The target is a response regulator receiver protein from Nostocales, possibly only one domain of it. Such proteins typically relay signals in bacteria through phosphorylation.

Target sequence: MNQSLAKNTSLQIVLVDGSDICLAGTSELIKHQYPDAKISIAQTANDAINQISNLQPHLLITDISLPDTQGKKAQTYIGIDFLQEVMQNYPKLNILVQSPYIKRLVQIKPAIDKHQGGFVIADKNITSQEMLLRIDGALKGFTCIKDITDVYLYPAIYEKLNIKPEILQLLRLAFNEGLQDKAIAAQICVSERTVRNHWDALQEALGIDCHELRNQGKNIRIVTKIRAREAGLID

The site combines a helix carrying Glu130, Leu133, Arg134, Asp136, Gly137 and Lys140, a loop running from Gly141 to Ile145, and the start of the next helix, with Lys146, Thr149 and Asp150. Val120 lies on a nearby strand. Greasy patches therefore sit among charges of both signs.

The binder is an 85-residue helical minibinder. It meets the site with helices 1, 3 and 4.

Starting binder sequence: MSSKRTAKEIVDALFEIVRSGKKIDRELIEELIEIYEIEGLDADIIFITFMVAVKVFGKSPENAKELKNNEELARKLLKKVLDKI

A model of the two together, with the target as the first chain:
Amino acid sequence: MNQSLAKNTSLQIVLVDGSDICLAGTSELIKHQYPDAKISIAQTANDAINQISNLQPHLLITDISLPDTQGKKAQTYIGIDFLQEVMQNYPKLNILVQSPYIKRLVQIKPAIDKHQGGFVIADKNITSQEMLLRIDGALKGFTCIKDITDVYLYPAIYEKLNIKPEILQLLRLAFNEGLQDKAIAAQICVSERTVRNHWDALQEALGIDCHELRNQGKNIRIVTKIRAREAGLID
Amino acid sequence: MSSKRTAKEIVDALFEIVRSGKKIDRELIEELIEIYEIEGLDADIIFITFMVAVKVFGKSPENAKELKNNEELARKLLKKVLDKI
């Protein structure tokens, strides 16, 4: 009964962006090329997770800077955590990431490398025609991670740290929330020594010589923040 | 100055040409063919091959999905690109 309908089954896309204008623009672009596509929208990470679970889409198109729930501030770490969860739970889902923050994807590169479905990035500078090309590539299962693979700047990030969750959590607590090491230790239920060890490992991976910085009169924490930002680990 | 570009430089230049809509340089395509022998089936190299082909021919190549697993197919596709441009 449904064999003919299965051949004509509409493309199902979940489109995630916190901005109504971006959602409308991207939806119109998709409809022009794929007039029979079913586009479901989400404006938060939590709503997107629910829609992916319910709909089992062919393609997820998502921004990185997302709120977790309605009315909350959009933040890049929320989109990164969302993508990691989606790839964990849906390893064959085709994904396109459209964002000005694509360098933040370095934080989950091991998950991207293991992802079985397509994974294509698009920054906001591309034309409509290039966006459609990247959508087509993602649907065909291609991977394109150019611009997040600048391993020549900080190769140790990709090799030594393996971008561990505890390092990313440390960076968020210190630089997004402004917590000092004692409060960080309390919040993640570890000793202050463990927090210091995480800083030491990160600073070594970023090529920071703390002795040299002290001799130059430089602030180690500020230099660490600057290099983490350059490597795409924080905003 | 060396005239030979690295794989990264070739890929970056081709992505910029596709993004900007500029004319595709024959020399870049010739260099892209050569780096397949060095880099093999790298995902970004395969994807820029796909993008270049769609830009030149105006449609997705037949058997596009096979490009991910077939270096010879990718090189043959790029030779057809050279014939077209």
């Amino acid at each position: 009964m449904n064999q003919s309908l299965a051949k004509n089954t509409s493309l199902q896309i979940v489109l995630v962006d916190g901005s109504d204008i971006c959602l409308a623009g991207t939806s119109e672009l998709i409809k022009h090329q794929y007039p029979d596509a079913k586009i479901s929208i989400a404006q938060t990470a939590n709503d997107a997770i629910n829609q992916i679970s319910n709909l089992q889409p062919h393609l997820l198109i998502t921004d990185i800077s997302l709120p977790d729930t309605q009315g909350k501030k959009a933040q890049t770490y929320i989109g990164i955590d969302f993508l990691q969860e989606v790839m964990q739970n849906y390893p064959k889902l085709n994904i396109l990431v459209q964002s000005p923050y694509i360098k933040r994807l370095v934080q989950i590169k091991p998950a991207i490398d293991k992802h079985q479905g397509g994974f294509v990035i698009a920054d906001k500078n591309i034309t409509s025609q290039e966006m459609l090309l990247r959508i087509d590539g993602a649907l065909k299962g291609f991977t394109c991670i150019k611009d997040i693979t600048d391993v020549y700047l900080y190769p140790a990030i990709y090799e030594k740290l393996n971008i561990k969750p505890e390092i990313l959590q440390l960076l968020r607590l210190a630089f997004n929330e402004g917590l000092q090491d004692k409060a960080i230790a309390a919040q993640i239920c570890v000793s202050e020594r463990t927090v210091r060890n995480h800083w030491d490992a990160l600073q070594e991976a970023l090529g920071i010589d703390c002795h040299e910085l002290r001799n130059q009169g430089k602030n180690i924490r500020i230099v660490t923040k600057i290099r983490a930002r350059e490597a795409g680990l924080i905003d | 100055m060396s005239s030979k570009r690295t794989a990264k430089e070739i890929v970056d230049a081709l992505f910029e040409i596709v993004r900007s809509g500029k004319k595709i340089d024959r020399e870049l395509i010739e260099e892209l063919i050569e780096i397949y022998e060095i880099e093999g089936l790298d995902a970004d190299i395969i994807f820029i091959t796909f993008m270049v082909a769609v830009k030149v021919f105006g449609k997705s190549p037949e058997n596009a999905k096979e490009l991910k697993n077939n270096e010879e197919l990718a090189r043959k596709l790029l030779k057809k690109v050279l014939d077209k441009i």

Every structure and every outcome below is computed, not measured. The template is the best design so far, and each mutant is compared with it.

## Trial 1: Lys8, Phe15 and Asp44

Problem: Imagine a mutant that differs from the template only by Lys8→Leu + Phe15→Leu + Asp44→Glu. The first two positions are on helix 1, the third on helix 3. How does its affinity compare?

Solution: Much lower, by prediction, so the template stays. In the template, Phe15 packs against the target's Cys144 and Lys146, while Asp44 hydrogen-bonds to the backbone of Ile145 and Lys146. Lys8 has no steady contact. The mutant's pose is too uncertain to read. Glutamate keeps the charge but is longer, and leucine lacks an aromatic ring; either change may hurt, and the trial cannot separate them.

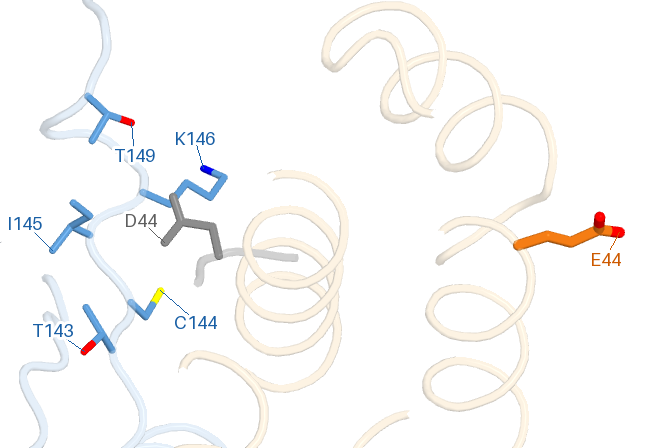
Asp44→Glu, laid onto the earlier pose, with the old side chain gray, the new one orange and the target's Thr143, Cys144, Ile145, Lys146 and Thr149 blue. The close-ups each come from a single predicted structure, whose polar contacts are dashed; the text counts only contacts that most of the models share.

## Trial 2: Val11, Phe15 and Phe47

Problem: Does binding rise after Val11→Pro + Phe15→Trp + Phe47→Leu? Val11 and Phe15 are on helix 1 and Phe47 is on helix 3.

Solution: No, the model expects it to fall far. The template is kept. Val11 packs on the target's Lys146, and Phe47 fills a pocket lined by Val120, Arg134, Phe142 and Cys144. No reliable placement comes back for the mutant. Proline inside a helix commonly disrupts it, which is a plausible cause, but the other two replacements share the blame.

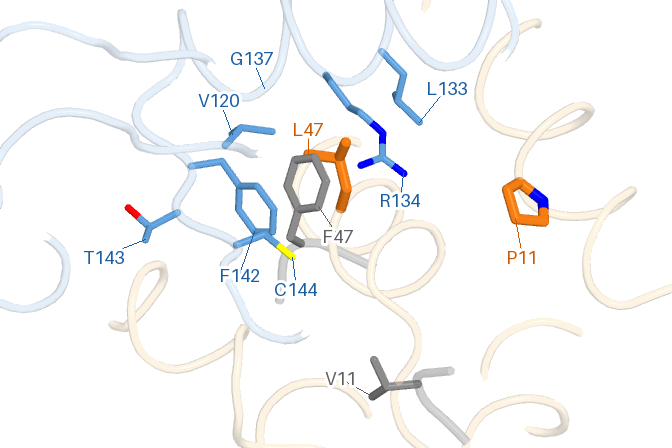
Phe47→Leu and Val11→Pro, with the target's Val120, Leu133, Arg134, Gly137, Phe142, Thr143 and Cys144.

## Trial 3: Val11

Problem: Up, down or flat: binding after Val11→Leu, a single replacement on helix 1?

Solution: Up, in the prediction, and this mutant becomes the template. Residue 11 packs on the target's Lys146 before and after. Leucine is larger than valine, so it probably covers more of that lysine's carbon chain. The binder's unchanged Lys8 also forms a salt bridge with the target's Asp150 in this model.

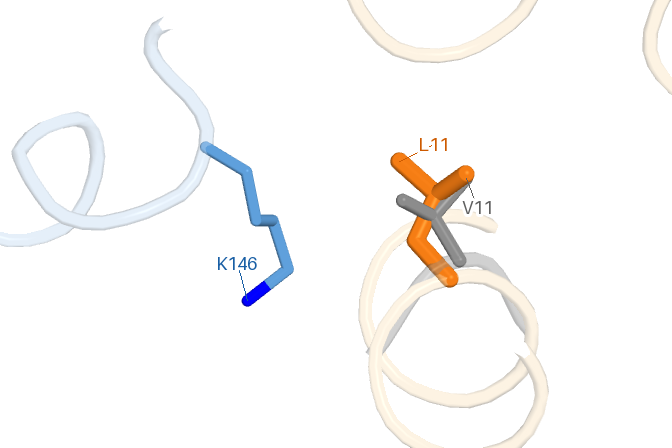
Val11→Leu beside the target's Lys146.

## Trial 4: Phe47

Problem: Imagine a mutant that differs from the template only by Phe47→Arg, in the middle of helix 3. How does its affinity compare?

Solution: Far lower, as modelled, and the template is unchanged. Phe47 packs on the target's Val120, Arg134, Phe142 and Cys144. The mutant yields no dependable pose. The likely reason is charge: arginine brings a positive group to a mostly greasy pocket that already holds the target's own Arg134.

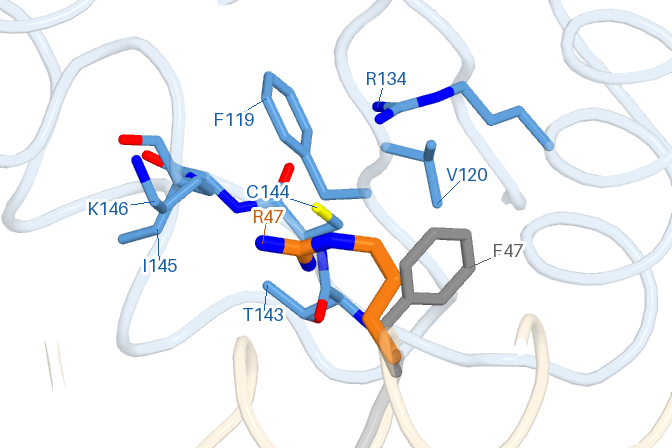
Phe47→Arg, laid onto the earlier pose, near the target's Phe119, Val120, Arg134, Thr143, Cys144, Ile145 and Lys146.

## Trial 5: Arg19, Ala43 and Leu67

Problem: Does binding rise after Arg19→Leu + Ala43→Ile + Leu67→Val? The positions lie on helices 1, 3 and 4 in turn.

Solution: No, a large fall is predicted, and the template stands. Arg19 packs on the target's Asn125, Ala43 on Thr143 and Leu67 on Phe142. With no trustworthy pose, the new contacts are unknown. Isoleucine is much bulkier than alanine and may crowd Thr143, but nothing here isolates it.

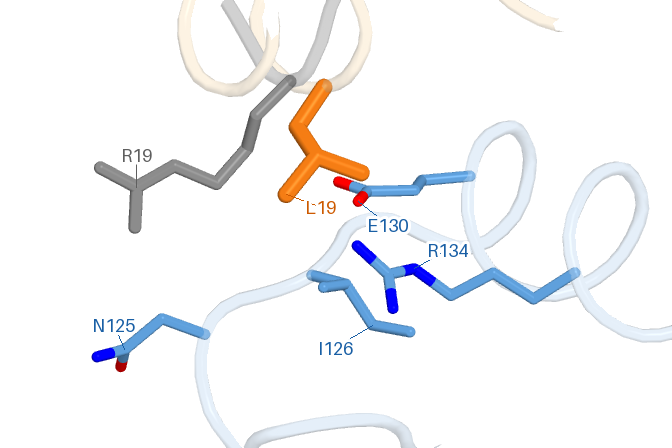
Arg19→Leu, laid onto the earlier pose, near the target's Asn125, Ile126, Glu130 and Arg134.

## Trial 6: Phe15 and Val54

Problem: Up, down or flat: binding after Phe15→Met + Val54→Ile, one on helix 1 and the other near the end of helix 3?

Solution: Down, and by a wide margin, in the prediction. The template remains. Phe15 packs on the target's Cys144 and Lys146; Met15 only grazes Glu130 and Arg134. Ile54 still packs on Leu133, as Val54 does. Elsewhere, Asp44 loses its packing on Ile145 and Met51 its packing on Glu130. Losing the aromatic ring at 15 is the likelier cause, though the two replacements are not separated.

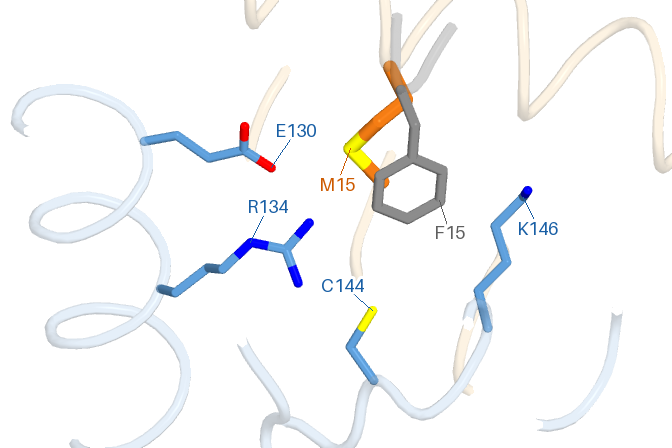
Phe15→Met with the target's Glu130, Arg134, Cys144 and Lys146.

## Trial 7: Val18, Gly21 and Ala74

Problem: Imagine a mutant that differs from the template by Val18→Phe + Gly21→Asn + Ala74→Asn. Val18 is on helix 1, Gly21 in the loop after it and Ala74 on helix 5. How does its affinity compare?

Solution: Higher, by prediction, and the mutant becomes the template. Val18 hardly reaches the target's Leu133, whereas Phe18 packs firmly on it. Positions 21 and 74 have no steady target contact before or after. The larger, greasy phenylalanine is thus the visible gain at the interface, but the asparagines could still contribute indirectly.

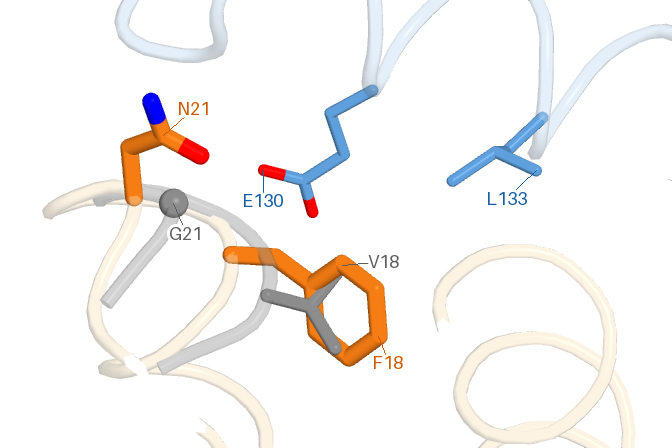
Val18→Phe and Gly21→Asn with the target's Glu130 and Leu133.

## Trial 8: Phe50, Val54 and Leu67

Problem: Does binding rise after Phe50→Gln + Val54→Leu + Leu67→Phe? The first two are on helix 3, the last on helix 4.

Solution: No, it is expected to drop sharply, so the template holds. Phe50 packs on the target's Asp136, Gly137, Lys140 and Phe142; Gln50 keeps only Phe142. Leu54 adds Asp136 to the existing Leu133 contact, while Phe67 merely brushes Phe142, where Leu67 packs. Polar glutamine probably covers this surface poorly, though the replacements came together.

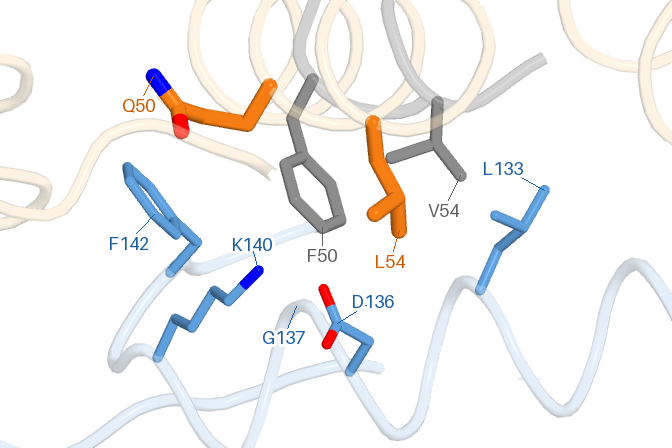
Phe50→Gln and Val54→Leu with the target's Leu133, Asp136, Gly137, Lys140 and Phe142.

## Trial 9: Leu11, Phe50 and Ser60

Problem: Up, down or flat: binding after Leu11→Tyr + Phe50→Ser + Ser60→His? These sit on helix 1, on helix 3 and in the loop between helices 3 and 4.

Solution: Down, steeply, according to the model, and the template is retained. Leu11 packs on the target's Lys146, Phe50 covers Asp136, Gly137, Lys140 and Phe142, and Ser60 hydrogen-bonds to Asp136. The mutant has no pose worth interpreting. Serine is far smaller than phenylalanine and probably leaves a gap at 50, but all three replacements are confounded.

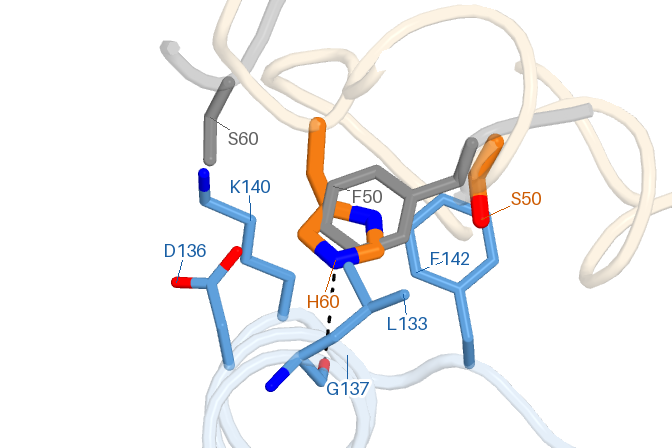
Ser60→His and Phe50→Ser with the target's Leu133, Asp136, Gly137, Lys140 and Phe142.

## Trial 10: Phe47

Problem: Imagine a mutant that differs from the template only by Phe47→Trp on helix 3. How does its affinity compare?

Solution: Much lower, as predicted, and the template does not change. Phe47 touches the target's Val120, Arg134, Phe142 and Cys144; where Trp47 would settle is not resolved. Tryptophan is aromatic too, so size is the plausible problem: the pocket may have no room for a second ring.

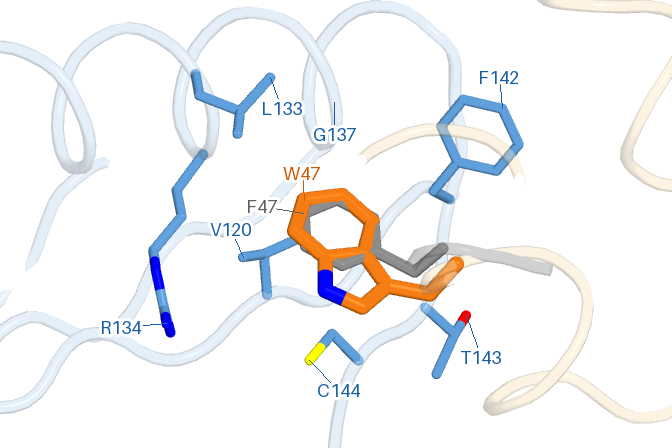
Phe47→Trp with the target's Val120, Leu133, Arg134, Gly137, Phe142, Thr143 and Cys144.

## Trial 11: Lys8 and Phe50

Problem: Does binding rise after Lys8→Ser + Phe50→Trp, one near the start of helix 1 and the other on helix 3?

Solution: Yes, the prediction says it rises, and this mutant is the new template. Lys8 has no steady contact in the previous template, while Ser8 hydrogen-bonds to the target's Lys146. Trp50 keeps Phe50's contacts with Asp136, Gly137, Lys140 and Phe142 and adds Leu133. Ser60 loses its hydrogen bond to Asp136. Wider aromatic coverage at 50 probably helps, but the share due to Ser8 is unknown.

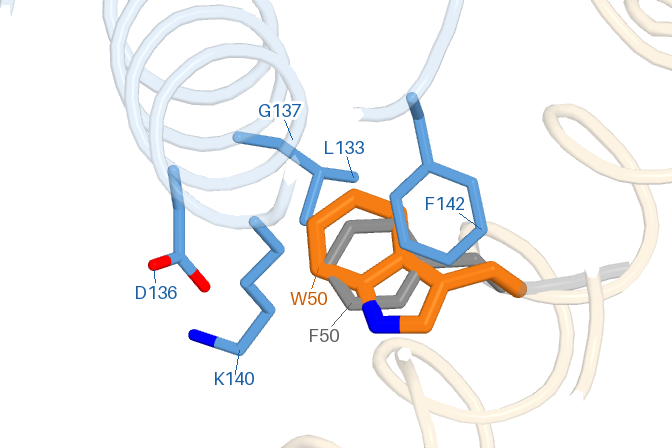
Phe50→Trp with the target's Leu133, Asp136, Gly137, Lys140 and Phe142.

## Trial 12: Arg19

Problem: Up, down or flat: binding after Arg19→Leu alone, toward the end of helix 1?

Solution: Down, in the prediction, though not drastically; the template stays. Arg19 lightly touches the target's Asn125, Thr127 and Glu130. Leu19 touches the same three just as lightly, plus Ile126. These contacts do not explain the loss.

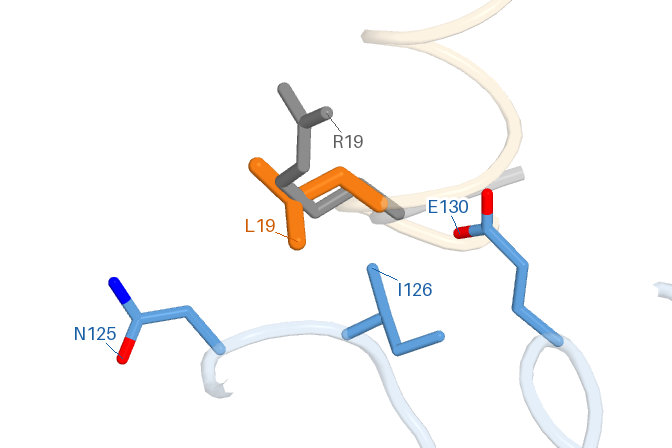
Arg19→Leu with the target's Asn125, Ile126 and Glu130.

## Trial 13: Phe18

Problem: Imagine a mutant that differs from the template only by Phe18→Trp on helix 1. How does its affinity compare?

Solution: Far lower, by prediction, and the template is kept. Both side chains pack on the target's Leu133. The mutant even gains packing of Phe15 on Arg134 and a salt bridge from Arg19 to Glu130. However, Phe47 loses Val120 and Arg134. Perhaps the bulkier tryptophan shifts the binder enough to disturb that pocket.

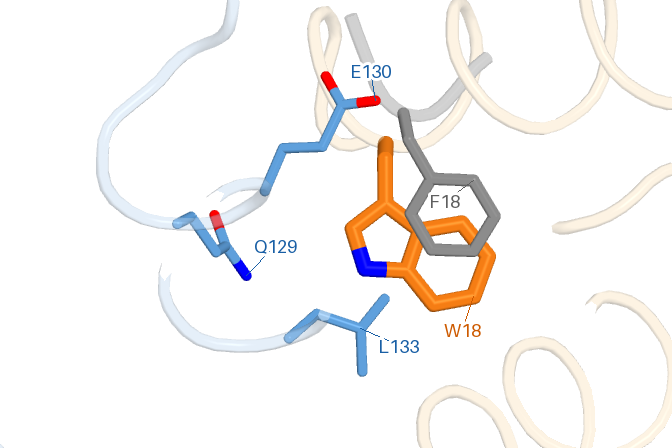
Phe18→Trp with the target's Gln129, Glu130 and Leu133.

## Trial 14: Phe18, Trp50 and Lys65

Problem: Does binding rise after Phe18→Val + Trp50→Tyr + Lys65→Arg, on helices 1, 3 and 4?

Solution: No, a steep fall is predicted, and the template survives. Val18 barely meets the target's Leu133. Tyr50 also loses Leu133, though it gains a hydrogen bond to Asp136. Arg65 still packs on Lys140 and adds a hydrogen bond to the backbone of Leu139. Arg19 pairs with Glu130 but sits near the like-charged Arg134. Reduced greasy cover over Leu133 may matter most; the trial cannot prove it.

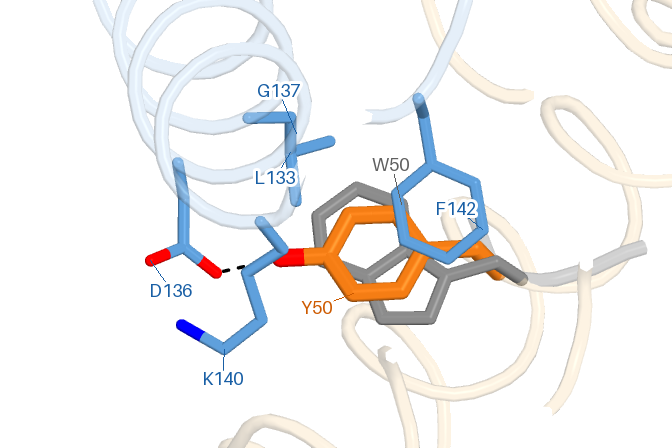
Trp50→Tyr with the target's Leu133, Asp136, Gly137, Lys140 and Phe142.

## Trial 15: Asp44

Problem: Up, down or flat: binding after Asp44→Trp, at the start of the helix 3 contact surface?

Solution: Down, by a large predicted margin, with the template unchanged. Asp44 hydrogen-bonds to the backbone of the target's Ile145 and Lys146 and packs on both. Trp44 only skims Thr143 and Lys146. The replacement removes both the hydrogen bonds and a negative charge beside a lysine, which likely accounts for the loss.

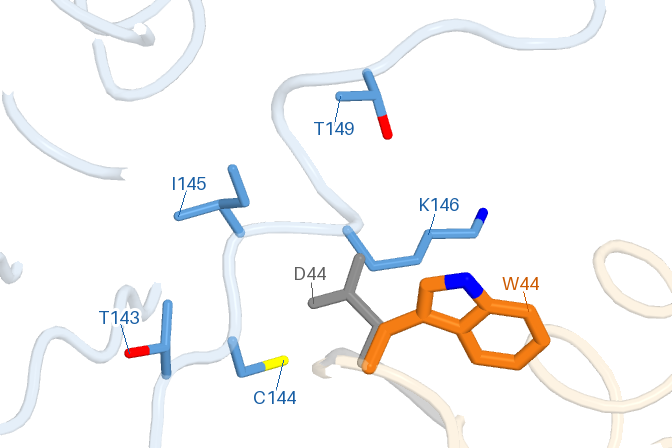
Asp44→Trp with the target's Thr143, Cys144, Ile145, Lys146 and Thr149.

## Trial 16: Asp44 and Phe47

Problem: Imagine a mutant that differs from the template by Asp44→Asn + Phe47→Lys, both on helix 3. How does its affinity compare?

Solution: Much lower, the model predicts, and the template remains. Asp44 holds the backbone of the target's Ile145 and Lys146, and Phe47 packs on Val120, Arg134, Phe142 and Cys144. The mutant's contacts cannot be read with confidence. Asparagine gives up the negative charge, and lysine puts a positive one near Arg134; either could be costly.

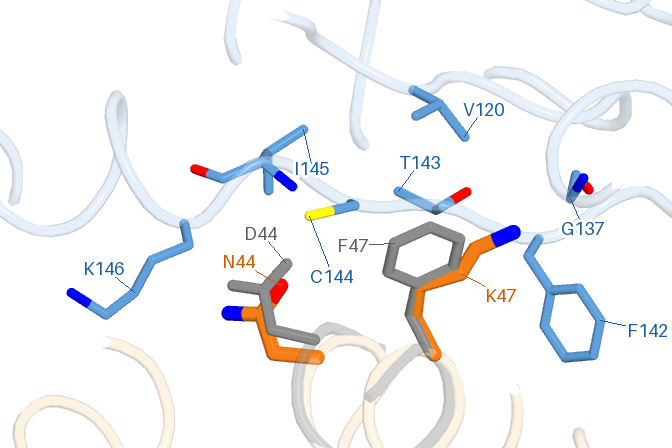
Phe47→Lys and Asp44→Asn, laid onto the earlier pose, near the target's Val120, Gly137, Phe142, Thr143, Cys144, Ile145 and Lys146.

## Trial 17: Phe47

Problem: Does binding rise after Phe47→Tyr, a single replacement on helix 3?

Solution: No, it is predicted to fall, plainly but not drastically. The template stays. Tyr47 still packs on the target's Phe142 and Cys144 but loses Val120 and Arg134. Tyrosine is phenylalanine plus a polar hydroxyl, which probably suits this mostly greasy pocket less well.

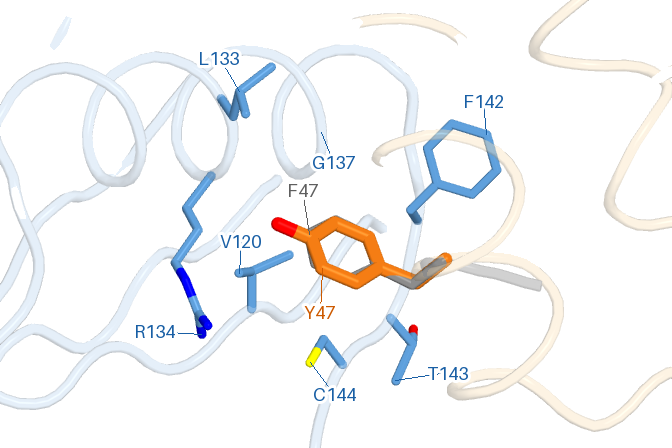
Phe47→Tyr with the target's Val120, Leu133, Arg134, Gly137, Phe142, Thr143 and Cys144.

## What this target wants

The overall best is the template that emerges from trial 11. It carries Lys8→Ser, Val11→Leu, Val18→Phe, Gly21→Asn, Phe50→Trp and Ala74→Asn, and it is predicted to bind far better than the starting design.

Final binder sequence: MSSKRTASEILDALFEIFRSNKKIDRELIEELIEIYEIEGLDADIIFITWMVAVKVFGKSPENAKELKNNEELNRKLLKKVLDKI

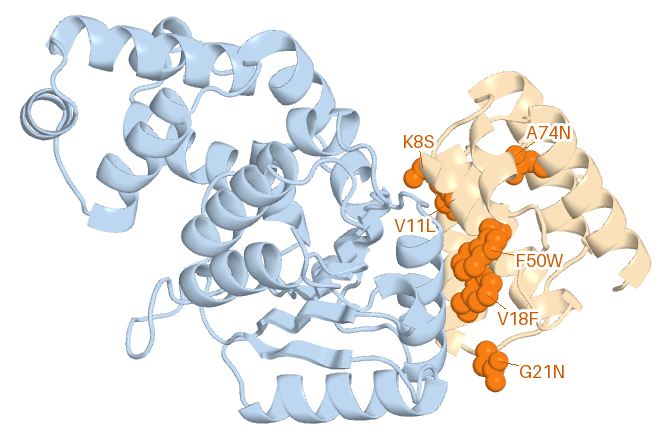
The whole final complex, with the target pale blue, the binder pale orange and the side chains that differ from the start shown as orange spheres.

What do the predictions favor? At the center, position 47 wants phenylalanine. Arginine, tryptophan and tyrosine each lose on their own there, so charge, extra bulk and an added hydroxyl are all best avoided. Position 44 wants a short acidic side chain that can hold the backbone of the target's Ile145 and Lys146. Tryptophan fails there alone; glutamate and asparagine fail only in company, so the case against them is weaker.

Position 50 favors a broad aromatic over the target's Leu133, Gly137, Lys140 and Phe142. Tryptophan appears in a winning pair, while glutamine, serine and tyrosine appear only in losing groups. Position 18 favors phenylalanine against Leu133: tryptophan alone is too much, and valine seems too little. Position 11 favors leucine on Lys146. Position 15 probably wants to stay phenylalanine, and position 19 arginine, though the contacts do not say why.

The broader lesson is to match greasy size closely, keep the acid beside Lys146, and keep positive charge out of the pocket around Phe47. Whether any of these designs truly binds remains unknown.